Variants of an antibody Fv against a thioesterase domain-containing protein

The target was a bacterial thioesterase domain-containing protein.

Target sequence: MKDVFKNLVPPPTAQLLGWELIDVDVEQGTIRIAFHPDERMLNPHGTVQGGIVAAMLDDTMVPALYALTGGQYLASTIDLNVSFIRPVQPGRVIAEGRVVNRGRSVVFMEAELLSEDGKLLARATSSGIPIELAK

Starting Fv, numbered sequentially along each chain: VH: EVQLVQSGAEVKKPGSSVKVSCKASGGTFKEARISWVRQAPGQGLEWMGGIRPFWDTTNYAQKFQGRVTITADESTSTAYMELSSLRSEDTAVYYCARRGSLLISGSGSWGQGTLVTVSS VL: NFMLTQPHSVSESPGKTVTISCTRSSGSFGDSFLYWYQQRPGSAPTTVIYRGSKRPSGVPDRFSGSIDSSSNSASLTISGLKTEDEADYYCQSEDFANDLDVFGGGTKLTVL

The predicted pose of the binder on its target:
Amino acid sequence: MKDVFKNLVPPPTAQLLGWELIDVDVEQGTIRIAFHPDERMLNPHGTVQGGIVAAMLDDTMVPALYALTGGQYLASTIDLNVSFIRPVQPGRVIAEGRVVNRGRSVVFMEAELLSEDGKLLARATSSGIPIELAK
Amino acid sequence: EVQLVQSGAEVKKPGSSVKVSCKASGGTFKEARISWVRQAPGQGLEWMGGIRPFWDTTNYAQKFQGRVTITADESTSTAYMELSSLRSEDTAVYYCARRGSLLISGSGSWGQGTLVTVSS
Amino acid sequence: NFMLTQPHSVSESPGKTVTISCTRSSGSFGDSFLYWYQQRPGSAPTTVIYRGSKRPSGVPDRFSGSIDSSSNSASLTISGLKTEDEADYYCQSEDFANDLDVFGGGTKLTVL
């Protein structure tokens, strides 16, 4: 299967979030992503706004399906459930995501967001509809 | 359940080079980082460097910079570590190791080790 | 860059509890990139703790891991010591910023 990420141009939301592919395991459907939230993304308390944290986690799980399917599918999100564990500071953060279960009509995914030194910041589960990409 | 199988023991002369192989089986090869770790007799584990086969990028520990070359061949699911200008202090067991996913229990693995003996 | 420092050796009697420390020289410890390996003589290392506190399948629950942020150290705790636990133990963490792996110097556990 071809390496579908090597020539990928990230979508505008990924560019906004500073999406950076670190590792991928195509067979297991797992992915590791760095993100770079900055001062524009802070809540009044000076930490990354929860909606932005959720967006980073979603932008980790959807690419896991893309990797597992050899670039054939993206997930259209049905639900996204996020637990916010620790405040997220601006700067580089790391997420790992995977496809938990893939059916014909629905896919289930999970992800975690970590500080650069490895502290758990947030975690999510999601379900989505697999949407085939046109070539 | 990726298993890592390494090439056999080698005896080398000082000043020569050695190339150790590490073949992945039971899965695809172009996943997460493959590391090389050595252990001299009676000593601890020492990270030498690693390769990300997906990016074909390498990082080396400063101690080995300039003497070690790590490569991967995706068509054969094999990583290689080559150490040049061998000295007697390079006598060690050389391991390859694959880091597992944070989300999948027990997914990492170690090769069985390859003894390299450097003697005149 | 950081270093991981372990005691050179520890010993304890069968049935007792031992704790092996792993101190990070700079920056803070997070548990997601922290591993503990057991190595018996003549064998490859095996993972006994990943993600700071999680056990792979087949590792007894008497093995546990923790992090103390105040001392910037991790601990491997082995309770109910058995003679088969006599081995070398290594901590390892990722230096994600520099894309390096860092190993502790190792701790020889003797069960007397």

All structures and binding outcomes below were computational predictions, and none was measured.

Variant 1. With VH W55N, predicted association with the target deteriorated sharply from that of the starting Fv, which served as the template. VH W55, in CDR-H2, had rested against target L21 and hydrogen-bonded to the backbone of I22. The asparagine variant could not be placed reliably, perhaps because a small polar side chain made a poor partner for this hydrophobic patch. The edit was dropped.

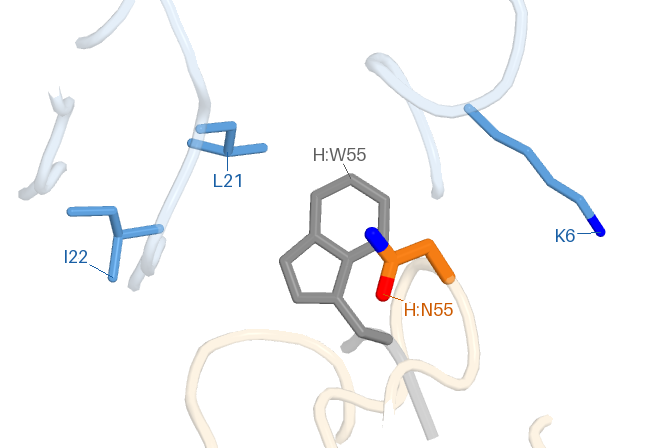
VH W55N near target K6, L21 and I22, with the old side chain in gray, the new one in orange and target residues in blue. Each close-up shows one of several predicted models, with close polar atoms joined by dashes; a bond that most other predictions lack is treated as absent in the text.

Variant 2. When the binder took on VH L103R, its modelled engagement was severely impaired. In the template, this CDR-H3 leucine lay across target E96, G97, R98 and E112. Arginine yielded no dependable binding pose despite the two nearby glutamates, suggesting that compact nonpolar packing mattered more here than added charge. Leucine was retained.

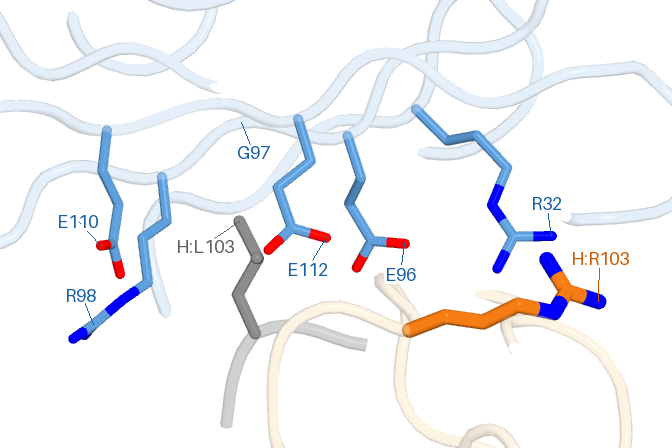
VH L103R, superposed on the template pose, with target E96, G97, R98 and E112.

Variant 3. VH K30S was a predicted upgrade to binding. The CDR-H1 lysine had only grazed target M1, K2, D3 and V24, and serine merely brushed target D25. The gains lay elsewhere: VH T28 hydrogen-bonded to target E27, while target K2 packed against VH F54 and formed a salt bridge with framework residue VH E74. Removing a long, positive side chain may have let target K2 approach. This variant became the template.

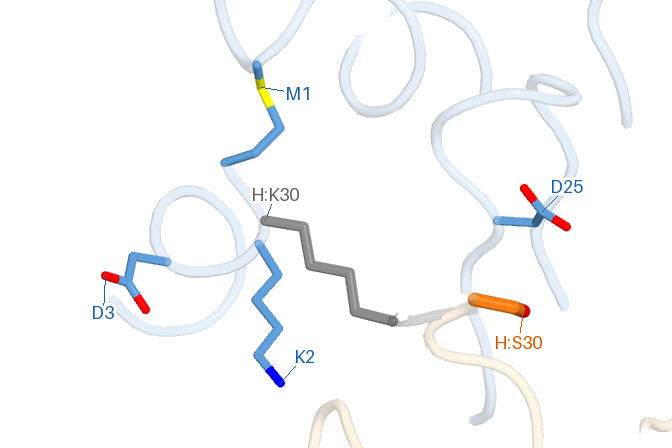
VH K30S with target M1, K2, D3 and D25.

Variant 4. With VH W55F + VH L103R + VL S28N, computed association fell steeply. In the template, VH W55 contacted target L21, VH L103 covered the strands around target G97, and VL S28 in CDR-L1 hydrogen-bonded to target D117 and K119. No trustworthy pose emerged. VH L103R had been damaging alone and could account for the loss, leaving the other edits unresolved. None was kept.

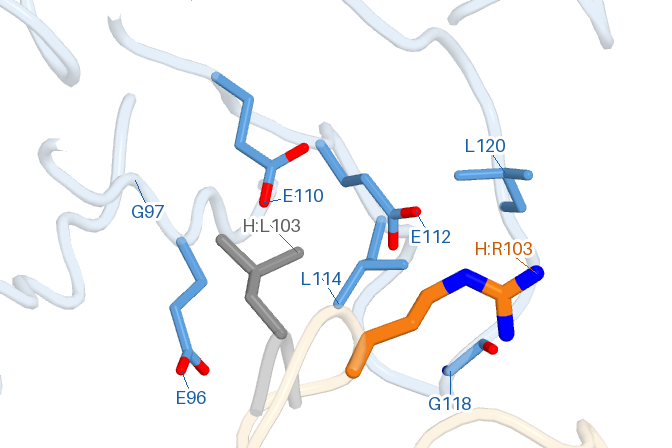
VH L103R, overlaid on the template pose, with target E96, G97, E110 and E112.

Variant 5. Once the binder carried VH R99Q + VL F96Y, its engagement was predicted to be greatly impaired. VH R99 in CDR-H3 had formed a salt bridge with target D23, and VL F96 in CDR-L3 had packed against target I22, R92 and I94. Glutamine removed the charge, and tyrosine added a hydroxyl to a largely nonpolar contact. Either could have contributed, but the pose was too uncertain to interpret. The template stood.

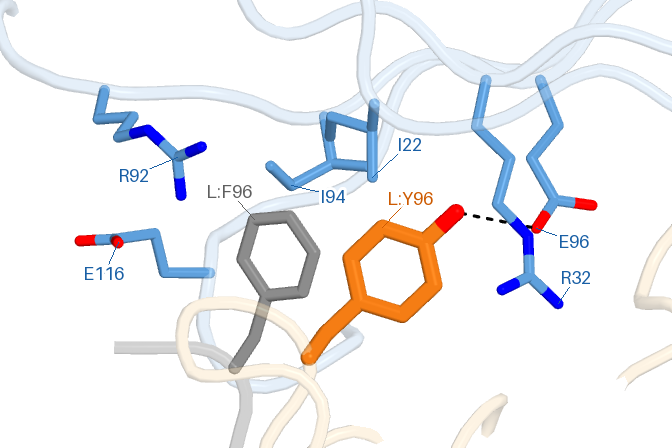
VL F96Y with target I22, R32, R92, I94 and E116.

Variant 6. VH I104Q + VL E94Y amounted to a large downgrade in predicted binding. VH I104 in CDR-H3 had sat against target Q28, T30 and R98, while VL E94 in CDR-L3 paired with the opposite charge of target R32. The variant had no well-defined pose. Loss of the salt bridge, the branched nonpolar side chain or both was a plausible cause, and the pair was discarded.

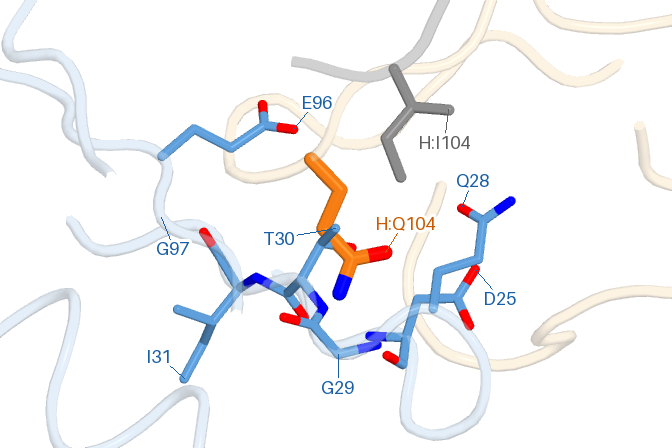
VH I104Q, superposed on the template pose, with target Q28, G29 and T30.

Variant 7. With VH G27H, modelled association seemed to hold. The CDR-H1 glycine had scarcely reached target E27, whereas histidine packed against that residue and hydrogen-bonded to it. However, neighbouring VH T28 lost its own packing and backbone hydrogen bond to the same glutamate, so one set of contacts appeared to replace another. The template was unchanged.

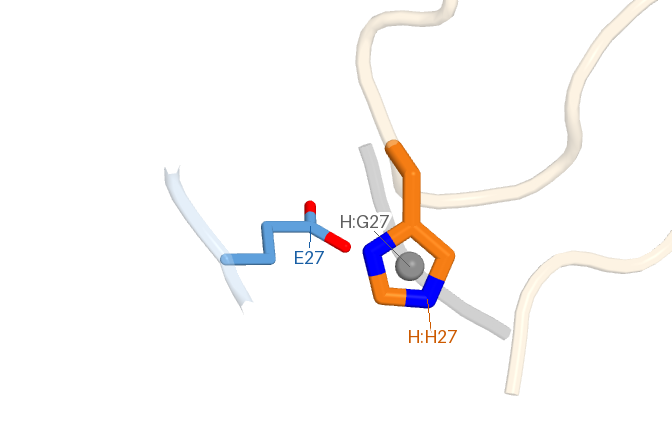
VH G27H beside target E27.

Variant 8. When the binder took on VH R99K, its expected engagement was strongly impaired. Arginine had formed a salt bridge with target D23, even with the positive target R32 close by. Lysine kept the charge but made no stable contact with the target. The position therefore seemed to depend on the reach or hydrogen-bonding geometry of the guanidinium group, and arginine stayed.

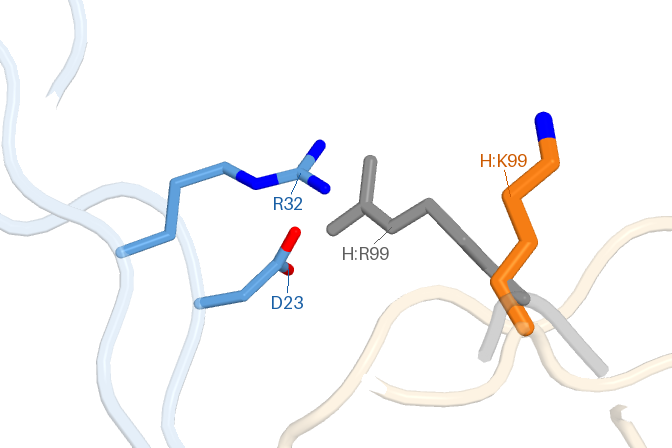
VH R99K with target D23 and R32.

Variant 9. VH F54M + VL A97D was computed to be a major downgrade to binding. VH F54 in CDR-H2 had nestled among target K2, F5, K6, L21 and V24, while VL A97 in CDR-L3 lay just within reach of target E116. No reliable complex was obtained. Losing the aromatic ring or placing an acid beside target E116 might each have been costly, and this variant could not separate them. Neither edit was carried forward.

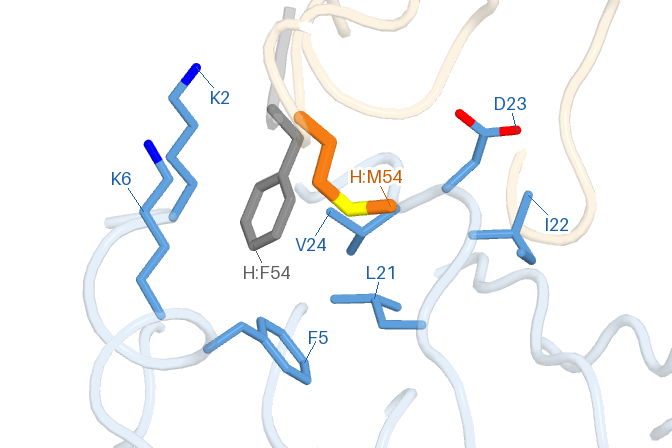
VH F54M, overlaid on the template pose, with target K2, F5, K6, L21 and V24.

Variant 10. With VH A32R + VH W55L, predicted association improved greatly. VH A32 in CDR-H1 had made only glancing contact with target D23 and V24. Arginine packed against target D23, hydrogen-bonded to T30 and formed a salt bridge with E96, although it also approached the like charge of target R32. VH L55 leaned on target I22, replacing the tryptophan's packing and hydrogen bond with L21. Elsewhere, VL F96 gained contact with target E116, and VH L102 lost its backbone hydrogen bond to target E96. The arginine's reach into an acidic surface offered a plausible explanation, but neither edit was tested alone. Both entered the template.

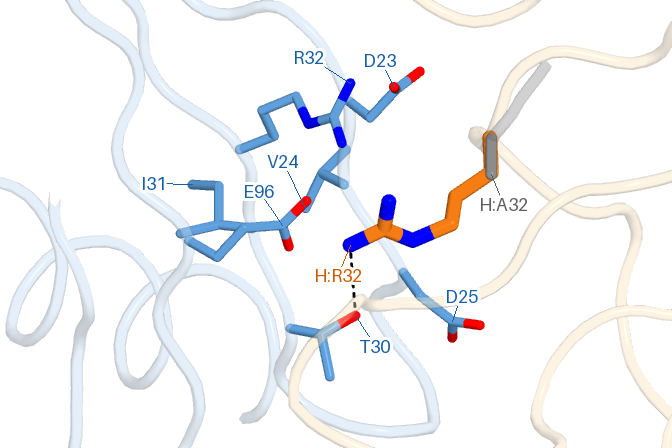
VH A32R with target D23, T30, R32 and E96.

Variant 11. Once the binder carried VH S101W + VH L102R + VL A97H, its modelled engagement was heavily impaired. In CDR-H3, VH S101 had touched target T30, and VH L102 target E96. Tryptophan spread over target D23 to D25, T30 to R32, and E96, while arginine formed salt bridges with target E96 and E112. Meanwhile, VH R32 lost its hydrogen bond to target T30, VH R98 lost its salt bridge with target D25, and VL H97 hardly maintained the alanine's contact with target E116. The bulkier residues may have displaced more useful interactions than they added. The set was rejected.

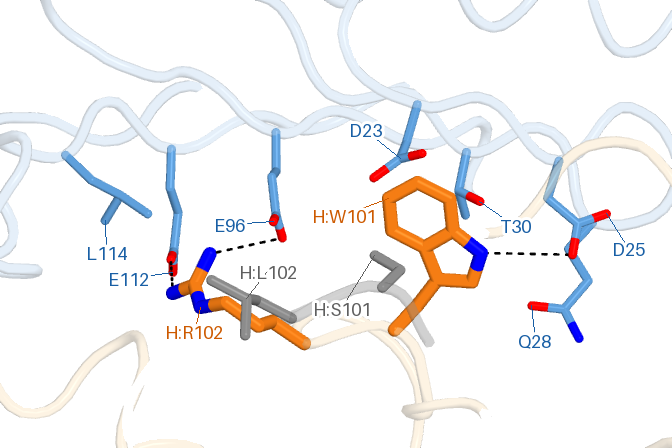
VH S101W + VH L102R with target D23, D25, T30, E96 and E112.

Variant 12. VH G27V + VH R33F + VH I104W represented a steep downgrade in predicted binding. VH V27 lacked even the glycine's faint contact with target E27. VH R33 in CDR-H1 had made a backbone hydrogen bond to target D23, which phenylalanine only skimmed. VH W104 still met target Q28 and R98 but lost the isoleucine's contact with T30. All three sites gave something up, so no single edit could be blamed, and the template remained.

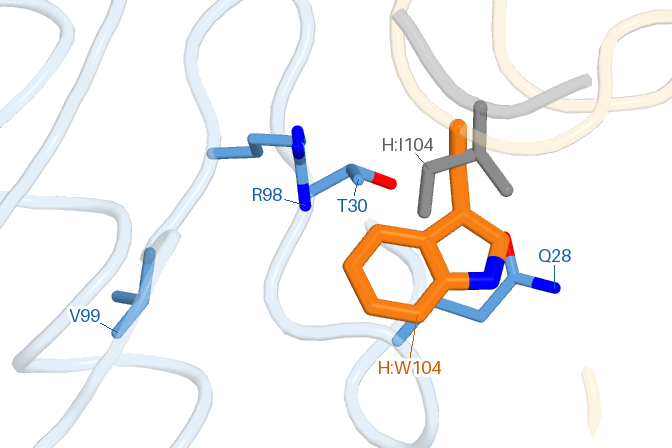
VH I104W with target Q28, T30, R98 and V99.

Variant 13. With VH E31G + VH P53K + VL F96I, computed association improved. VH E31 in CDR-H1 had packed against target V24 and V26, whereas glycine made a main-chain hydrogen bond with the V24 backbone. VH P53 in CDR-H2 had grazed target K2, and lysine found no lasting partner. VL I96 kept contact with target I94 and E116 but gave up I22 and R92. Nearby, VL D31 gained a backbone hydrogen bond with target G118, and VL F33 exchanged contact with target D117 for target R32. A flexible, uncharged glycine may have suited the acidic target strand, although its contribution was not isolated. All three edits joined the template.

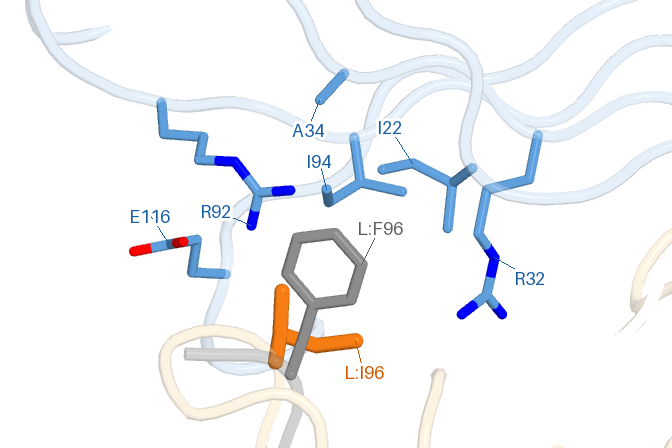
VL F96I with target I22, R92, I94 and E116.

Variant 14. When the binder took on VH L102K + VL F33Q + VL I96Y, its predicted engagement was severely impaired. VH L102 had rested on target E96, whereas lysine sat near the like charge of target R32. VL F33 in CDR-L1 had covered target R32, I94, L114 and G118, but glutamine contacted only the E116 to G118 loop. VL Y96 added contacts, including a backbone hydrogen bond to target R92. Backbone hydrogen bonds from VH G31, VH R33 and VL D31 disappeared, suggesting a disturbed fit across both chains. The edits were dropped.

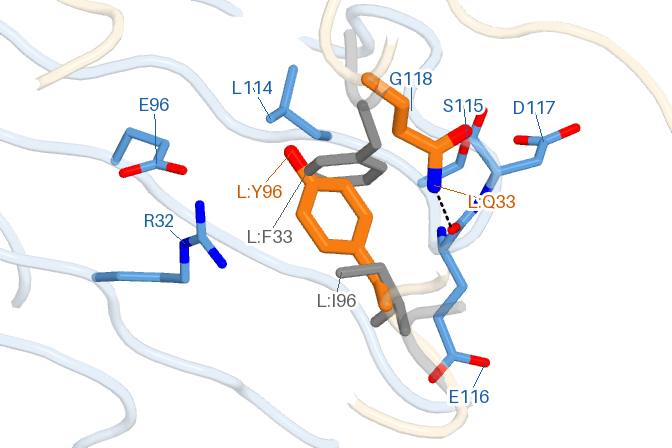
VL I96Y + VL F33Q with target R32, L114, E116, D117 and G118.

Variant 15. VH G27S + VL S32M was roughly neutral for modelled binding. VH S27 hydrogen-bonded to target E27, which glycine had only brushed. In CDR-L1, VL M32 preserved packing against target L114 and G118 and the main-chain bond with G118. It reached target L120 but forfeited the serine's side-chain hydrogen bond to G118. These gains and losses may have cancelled, and the template was kept.

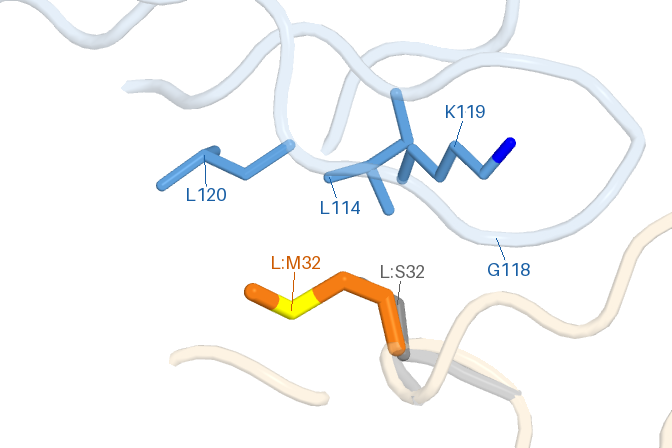
VL S32M with target L114, G118, K119 and L120.

Variant 16. With VH F54M alone, predicted association held about level. In this template, phenylalanine packed only against target L21. Methionine met target V24 instead, while VH L55 picked up L21 and I22, possibly compensating. This tolerance cast suspicion on VL A97D in variant 9, although the ring had been more extensively engaged in that earlier template. The edit was not adopted.

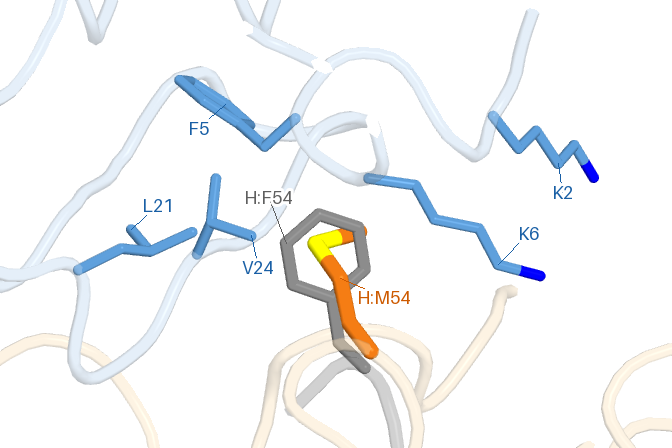
VH F54M with target K2, F5, K6, L21 and V24.

Variant 17. Once the binder carried VL F33M, its expected engagement was impaired. Phenylalanine had spanned target R32, I94, L114 and G118, of which methionine retained only G118. A new contact between VH S30 and target D25 did not make up the difference. The broad, rigid ring probably covered this surface better than a flexible chain could, and it was retained.

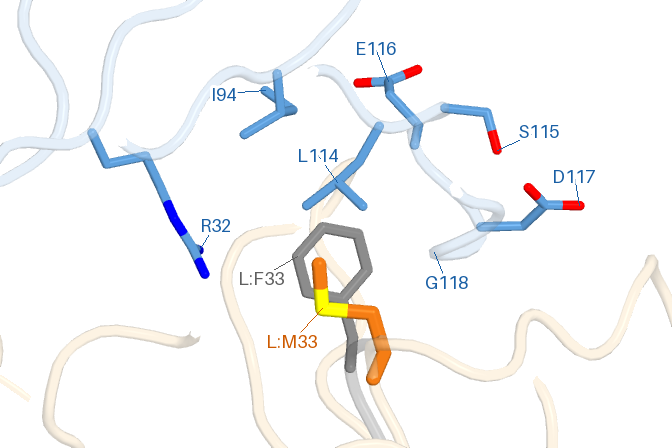
VL F33M with target R32, I94, L114 and G118.

The best design overall was variant 13, carrying VH K30S + VH E31G + VH A32R + VH P53K + VH W55L + VL F96I. Its interface was modelled with confidence, and its predicted binding was far better than that of the starting Fv.

Final sequence: VH: EVQLVQSGAEVKKPGSSVKVSCKASGGTFSGRRISWVRQAPGQGLEWMGGIRKFLDTTNYAQKFQGRVTITADESTSTAYMELSSLRSEDTAVYYCARRGSLLISGSGSWGQGTLVTVSS VL: NFMLTQPHSVSESPGKTVTISCTRSSGSFGDSFLYWYQQRPGSAPTTVIYRGSKRPSGVPDRFSGSIDSSSNSASLTISGLKTEDEADYYCQSEDIANDLDVFGGGTKLTVL

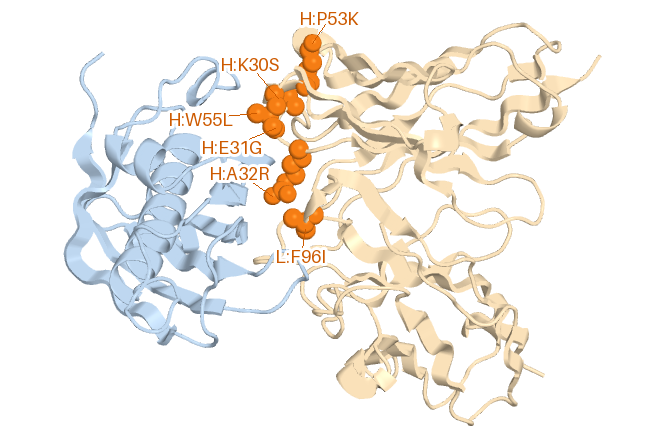
The whole final complex, with the target in pale blue, the binder in pale orange and side chains that differ from the start as orange spheres.

Along the target's acidic strand, the predictions favored arginines: VH R32 and VH R52 at target D23, and VH R98 at target D25. Lysine could not replace VH R99 in an earlier template, although that arginine was not among the final contacts. Small residues were favored at VH 30 and, within a combined edit, at VH 31.

Elsewhere, the predictions largely favored nonpolar packing: leucine at VH 102 and 103 around target E96, isoleucine at VH 104 against target Q28 and T30, and hydrophobic residues at VH 54 and 55 near target L21 and I22. Phenylalanine at VL 33 and isoleucine at VL 96 covered target I94. The best model also kept CDR-L1 hydrogen bonds to the target D117 to K119 loop, and salt bridges from VL R51 to target E112 and VL E94 to target R32.

Single edits argued against asparagine at VH 55, arginine at VH 103 and methionine at VL 33. Combined edits argued, less specifically, against added bulk or positive charge at the tip of CDR-H3. Extra contacts did not reliably improve predicted binding when established ones were lost in exchange.